# A nanobody against a PadR N-terminal domain protein

The binder covers a mostly helical surface of its target, a PadR transcription regulator N-terminal domain-containing protein. A patch of phenylalanines lies near the start of the target chain, flanked by histidines, a short tyrosine-bearing loop and the C-terminal helix. All structures and binding outcomes here come from modelling the complex, not from measurement.

Target sequence: MTLNRKFFLGFIRIHILHKASQGEIYGVQMIKELENHGYEVSPGTMYPILHALEREGFLKSRKENVQGKIRKYYRITGKGQKILTESRKKVSELTREIMV

Starting nanobody: QVQLQESGGGLVQAGDSLRLSCTTSGSTSRLILMGWFRQAPGEEREFGASILFFGLPLYADSVKGRFTISRDNAKNTVYLQMNSLKAEDTAVYYCAALQFPDKGFSSYAVYWGQGTQVTVSS

Co-folded model of the target and the binder:
């Protein structure tokens, strides 16, 4: 994985946590929102990120039947909120280094 | 290519408010964040505030609580609302953007505006 891809995936993780702090999210929703901003993020990229965030304890999921399909909703945890707050400072620092 | 155009700078008195605008044009897809940096005479350019494309704002400690960054996606515009201005806020304010133009996310590009002068007299 290149350094630039690691950096990009870091931004995606922070965005996911931020959106999850505002309400429940699901994978198709996040993919569509990224597409609206010009980012073609595949399910093969998105779902591993969501699964990793849950495994790390930053998200917790539940399943719901939505019009005959099972959908996995994610909410932010207390641990996820703490890491989001800490990560905002690190993104600020990295942004300053990249943009100067 | 992404072009950034700042506006809203000027001369104000300490305690006043001022709103800066930055409009983007060109190939604006995959902008990951936009922000404001500032440079006072004889100083290095420093971070002020930025906003990620989902709307997450980030602030330098020196402006936190006084400055608010916001985004209007329909107008391709980012705003910096500056309240309770102080003489030390005097600087040229630069709009900046970070983009991942390659679909493989293997590279990034940084764009800067020309800057807008903010002068706060005491």
């Amino acid at each position: 994985m290149t350094l630039n891809r690691k950096f990009f995936l870091g931004f995606i993780r922070i965005h996911i946590l931020h959106k999850a702090s505002q309400g429940e999210i699901y994978g198709v929703q996040m993919i569509k929102e990224l597409e609206n901003h010009g980012y073609e993020v595949s399910p093969g990229t998105m779902y591993p990120i969501l699964h990793a965030l849950e495994r790390e304890g930053f998200l917790k999921s539940r399943k719901e039947n939505v019009q005959g399909k099972i959908r996995k909703y994610y909410r932010i945890t207390g641990k996820g909120q703490k890491i989001l707050t800490e990560s905002r400072k690190k993104v600020s620092e990295l942004t300053r280094e990249i943009m100067v | 290519q992404v072009q950034l155009q700042e506006s809203g700078g000027g001369l104000v008195q300490a305690g006043d408010s001022l709103r800066l605008s930055c409009t983007t044009s060109g190939s604006t897809s995959r902008l990951i964040l936009m922000g404001w940096f500032r440079q006072a005479p004889g100083e290095e350019r420093e971070f002020g505030a930025s906003i990620l494309f989902f709307g997450l704002p980030l602030y330098a400690d020196s402006v936190k609580g006084r400055f608010t960054i916001s985004r209007d996606n329909a107008k391709n515009t980012v705003y910096l609302q500056m309240n309770s201005l102080k003489a030390e806020d005097t600087a040229v304010y630069y709009c900046a953007a970070l983009q991942f133009p390659d679909k493989g996310f293997s590279s990034y590009a940084v764009y800067w505006g020309q800057g807008t002068q903010v002068t706060v007299s005491s």

Numbering runs sequentially along each chain, not by an antibody scheme. Every swap is made in the binder and judged against the incumbent, the best design so far.

## CDR2, CDR3 and the rim of the site

A96→S, at the base of CDR3, leaves predicted binding essentially unchanged. Alanine and serine both only graze target M99, so the added hydroxyl seems to have little to work with. The starting design remains the incumbent.

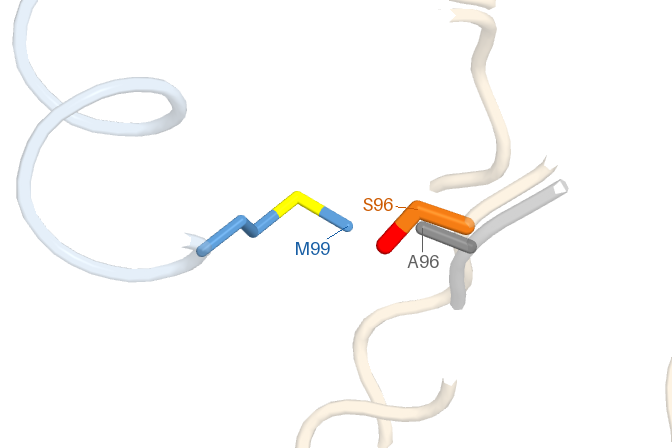
A96→S beside target M99, with the old side chain gray, the new one orange and target residues blue. These views use one predicted model apiece and draw its polar contacts as dashes; the text counts only contacts that most of the models share.

With F54→Y in CDR2, predicted binding is weaker, and the swap is dropped. Phenylalanine lies against target H15, K19, E33, L34 and H37, whereas tyrosine keeps only H15. The binder's neighbouring F53 also loses its packing with H15. The hydroxyl may be hard to accommodate here, pushing the ring away from its partners.

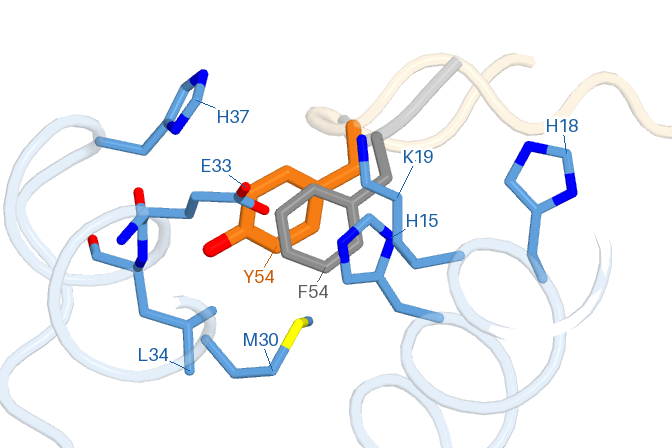
F54→Y with target H15, K19, E33, L34 and H37.

F105→Y in CDR3 is expected to enhance affinity. The residue keeps its backbone hydrogen bond with target R5 and its contacts with F8 and Y39. It now also rests against target E40 and hydrogen-bonds to that residue's backbone. The ring apparently does the same job as before while the hydroxyl reaches a polar partner. This variant becomes the incumbent.

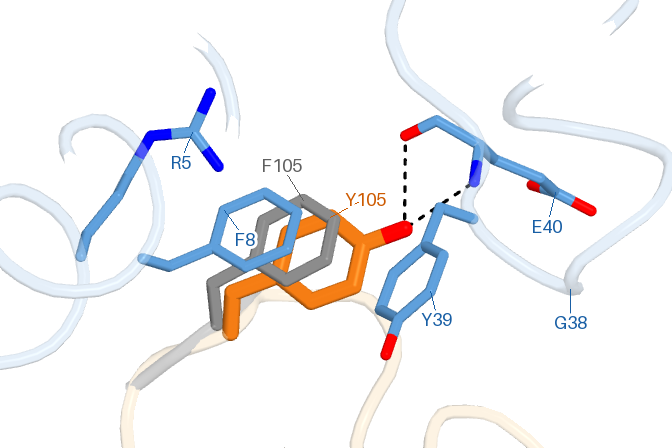
F105→Y with target R5, F8, Y39 and E40.

Next door, G104→A is computed to be unfavorable and is set aside. Glycine skims target R5, while alanine skims T2 and N4. Larger changes appear in CDR1, where binder R30 and L31 lose hydrogen bonds to target G38 and Y39, and binder I32 leaves target F8. Glycine may permit a loop shape that even a methyl group disturbs.

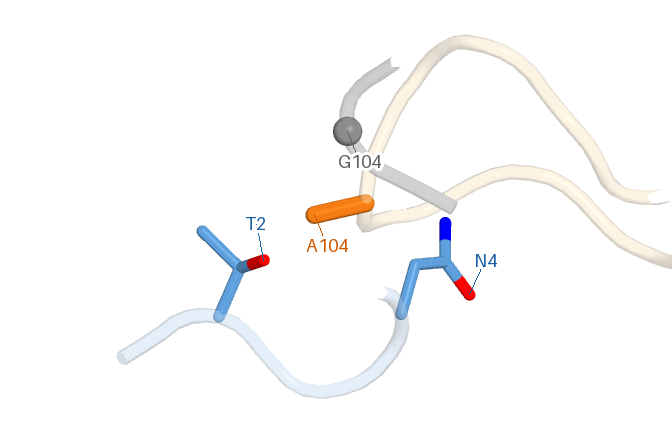
G104→A near target T2 and N4, with the old binder laid onto the new pose.

V110→N, late in CDR3, makes no clear difference to the modelled interaction. Asparagine stays against target M99 and adds a hydrogen bond to the backbone of I98, while binder F47 and L98 gain contacts along the same helix. However, binder I32 loses its hold on target F8 and Y39. The gains and losses plausibly cancel, and the incumbent keeps valine.

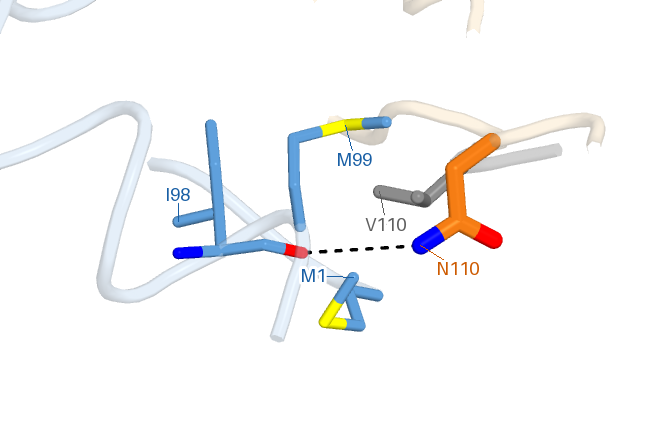
V110→N with target I98 and M99.

## The phenylalanine patch and the loop beside it

I32→F in CDR1 is expected to hurt binding, so isoleucine stays. It touches target F8, F11 and Y39 and hydrogen-bonds to Y39 through its backbone. Phenylalanine reaches F7 and F11 but gives up F8 and Y39, and binder L98 loses target F11. The larger ring seems a poor fit for this space, despite being hydrophobic.

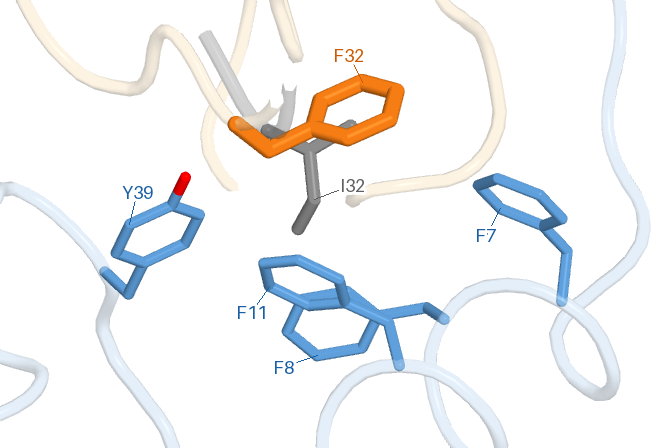
I32→F among target F7, F8, F11 and Y39.

At the same position, I32→D makes predicted binding far weaker and is rejected. The model no longer places the binder with any certainty, so the new contacts cannot be read. A likely cause is the cost of burying a carboxylate among the aromatic rings that surround the isoleucine.

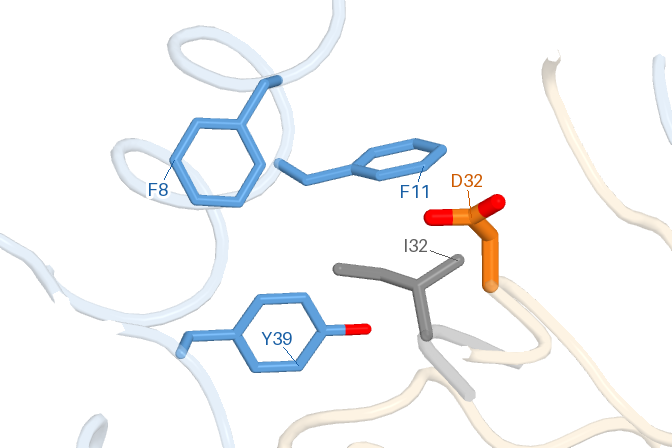
I32→D with target F8, F11 and Y39.

F100→Y in CDR3 is computed to be strongly unfavorable. Phenylalanine meets all three rings of the target patch, F7, F8 and F11. Tyrosine retains only F8 and picks up Y39, while binder R30, I32 and K103 each lose a contact. Its hydroxyl finds no hydrogen bond to the target, which may explain why the ring shifts. The incumbent stands.

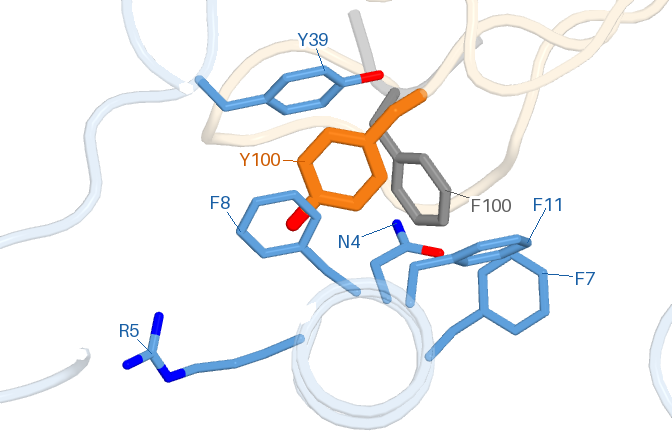
F100→Y with target F7, F8, F11 and Y39.

The modelled interaction gets weaker with L98→Y, also in CDR3, and the swap is discarded. Leucine nestles against target F7 and F11, but tyrosine contacts target I98 instead. Binder I32 also loses packing with target F8 and Y39. Tyrosine is probably too bulky to sit where leucine does.

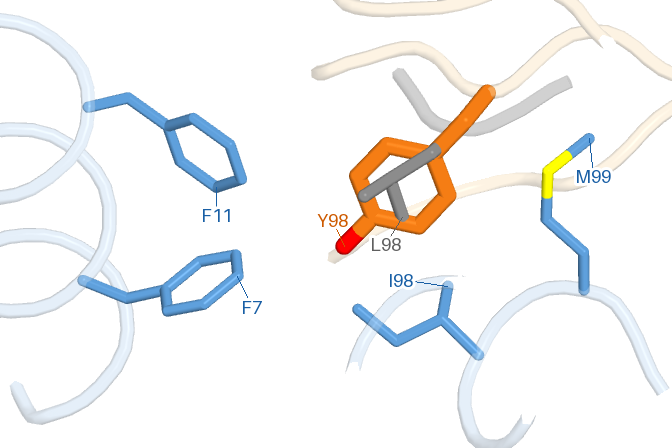
L98→Y with target F7, F11, I98 and M99.

G104→W is expected to reduce affinity sharply, so glycine is retained. Tryptophan trades the faint contact with target R5 for packing against T2, and binder F47 gains target T95. Yet the same CDR1 contacts disappear as with alanine. Two very different side chains causing the same losses suggests that the loop needs glycine's small size or backbone freedom.

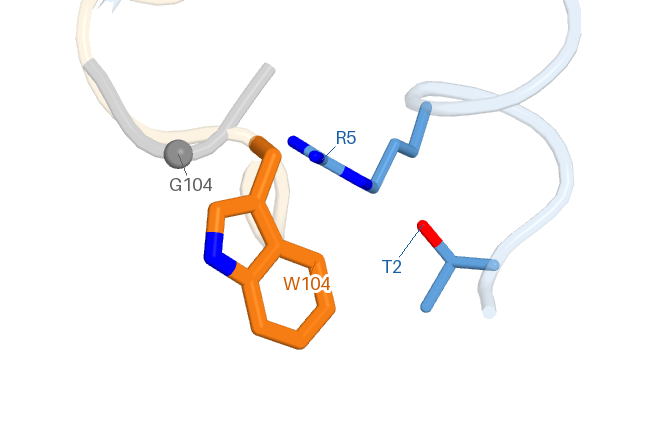
G104→W with target T2 and R5.

Predicted binding is weaker after Y105→M, which is not carried forward. Tyrosine's contacts with target R5, F8, Y39 and E40 all vanish, leaving a backbone hydrogen bond to N4. Binder R30 also lets go of target G38. A flexible methionine apparently cannot replace the flat ring that both phenylalanine and tyrosine supply.

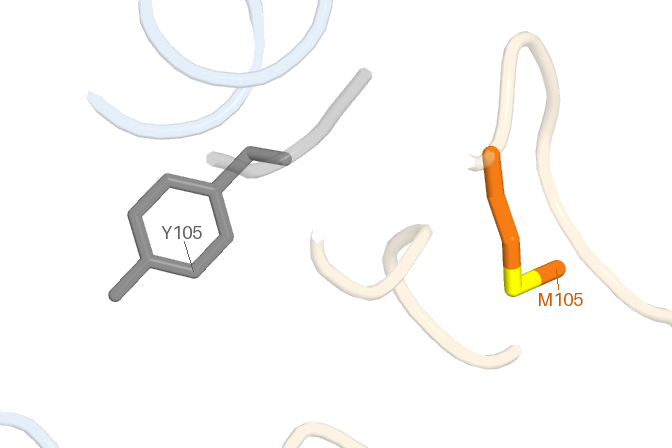
Y105→M, with the old binder laid onto the new pose and no target residue close enough to be drawn.

F100→R is expected to hurt binding badly and is also dropped. No reliable arrangement of the complex emerges. Arginine can stack with aromatic rings, but bringing its charge into the space between target F7, F8 and F11 probably costs more than stacking could return.

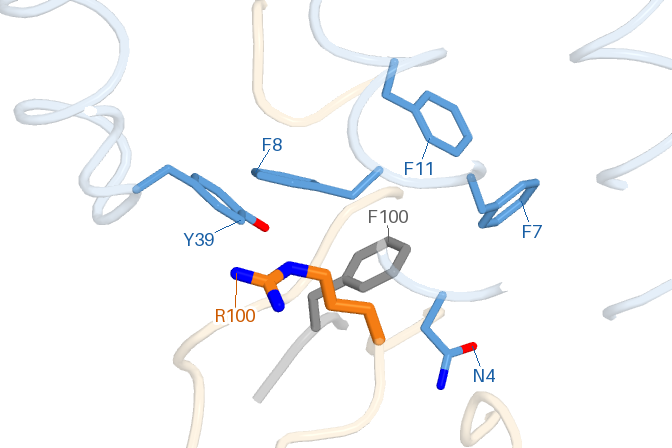
F100→R with target F7, F8 and F11.

## The CDR loops against the target's helices

L58→V in CDR2 is computed to be favorable. In the incumbent, leucine touches only target R88, while valine meets R88, V91 and S92. Binder F37 gains target T95 and binder A96 gains M99, though a few other contacts are lost. The shorter side chain may let the binder settle closer to the C-terminal helix. The new incumbent carries V58 alongside Y105.

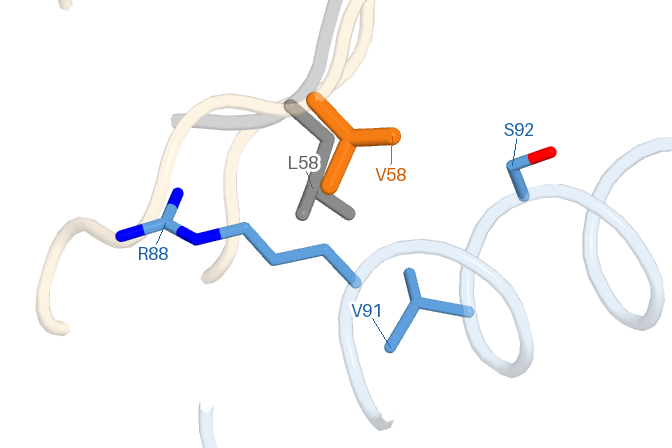
L58→V with target R88, V91 and S92.

The modelled interaction gets stronger with F53→Y, in the same loop. The ring keeps its contacts with target H15, L34, H37 and Y39, and the residue gains a hydrogen bond to H15, although binder A96 slips off target M99. As at binder position 105, the hydroxyl seems to add a polar contact without displacing the ring. Y53 joins the incumbent.

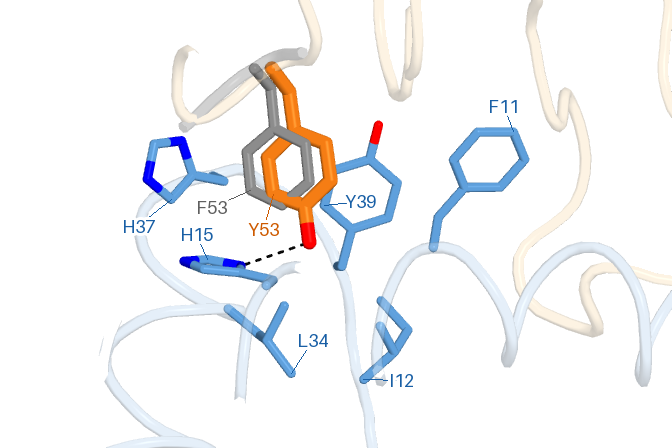
F53→Y with target H15, L34, H37 and Y39.

For F54→T, predicted binding is much weaker, and phenylalanine stays. In the current incumbent, the ring lies across target I14, H15 and H18, but threonine reaches only H15. Together with the tyrosine variant, this suggests that the position needs a broad side chain without a polar group.

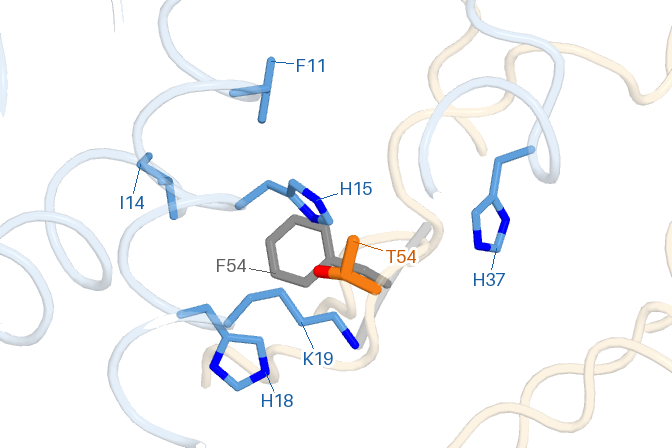
F54→T with target I14, H15 and H18.

V58→Q is expected to reduce affinity greatly and is rejected. Valine, which by now touches only target R88, and glutamine make the same contact, so the local picture does not explain the drop. Across the interface, binder K103 and Y105 lose packing with target E40. A longer, polar side chain may shift how the whole binder sits.

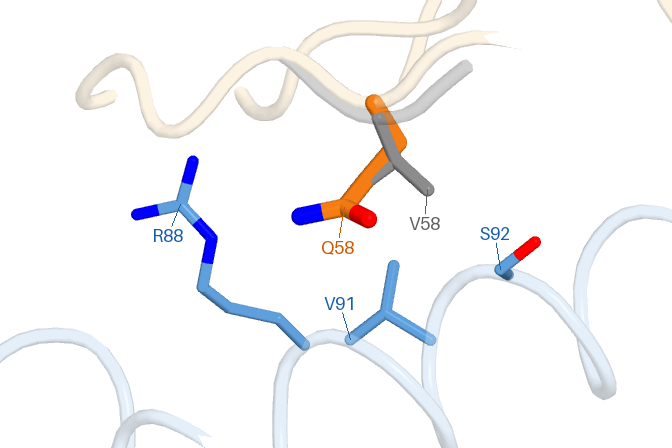
V58→Q with target R88, V91 and S92.

Back in CDR3, F100→L is computed to be highly unfavorable, leaving the incumbent in place. Leucine keeps target F8 and F11 and adds N4, but misses F7. Binder L98 loses F7 too, and binder I32 and Y53 each lose a contact with target Y39. Hydrophobicity alone appears insufficient: tyrosine, arginine and leucine all fall well short, pointing to a need for phenylalanine's shape and nonpolar ring.

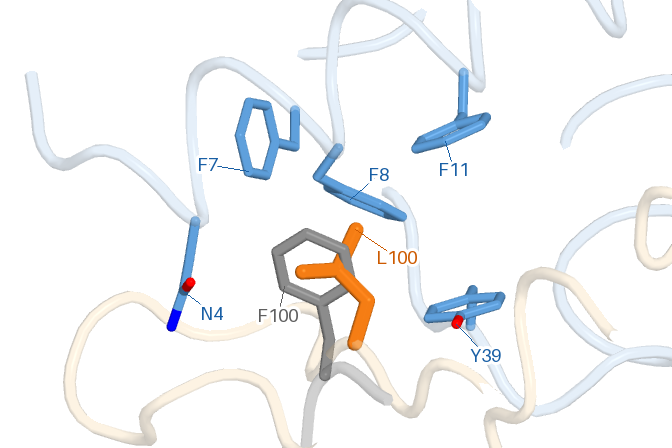
F100→L with target N4, F7, F8 and F11.

## The assembled interface

The best design combines F53→Y, L58→V and F105→Y. Its predicted binding is far stronger than that of the starting nanobody, and its interface is modelled with confidence.

Final nanobody: QVQLQESGGGLVQAGDSLRLSCTTSGSTSRLILMGWFRQAPGEEREFGASILYFGLPVYADSVKGRFTISRDNAKNTVYLQMNSLKAEDTAVYYCAALQFPDKGYSSYAVYWGQGTQVTVSS

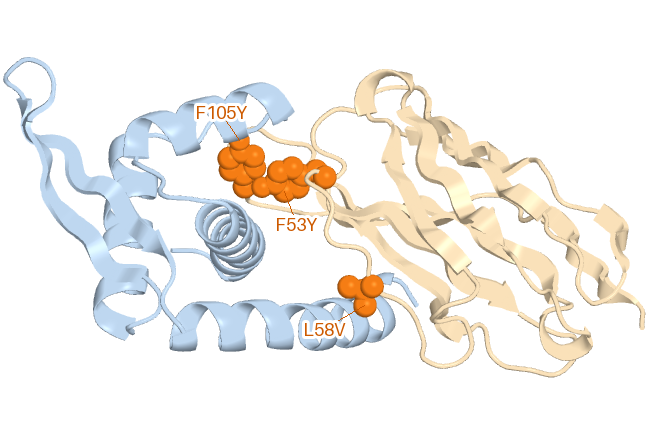
The final complex, with the target pale blue, the binder pale orange and the side chains that differ from the start as orange spheres.

## What the predictions favor

At target F7, F8 and F11, the predictions favor closely fitted nonpolar side chains: binder I32, L98 and F100. Charge at binder position 32 or 100 is best avoided, as are larger rings at 32 and 98, and even conservative replacements of F100.

Around that core, tyrosine is favored where the ring keeps its place and a polar partner is within reach, as with binder Y53 at target H15 and binder Y105 at the backbone of target E40. That preference does not extend to binder position 54, where phenylalanine does best.

Against target R88, the predictions favor a compact valine at binder position 58 over leucine and, especially, glutamine. Binder G104 is best left without a side chain. Binder positions 96 and 110, near target M99, tolerate the small polar residues tried, with no predicted gain.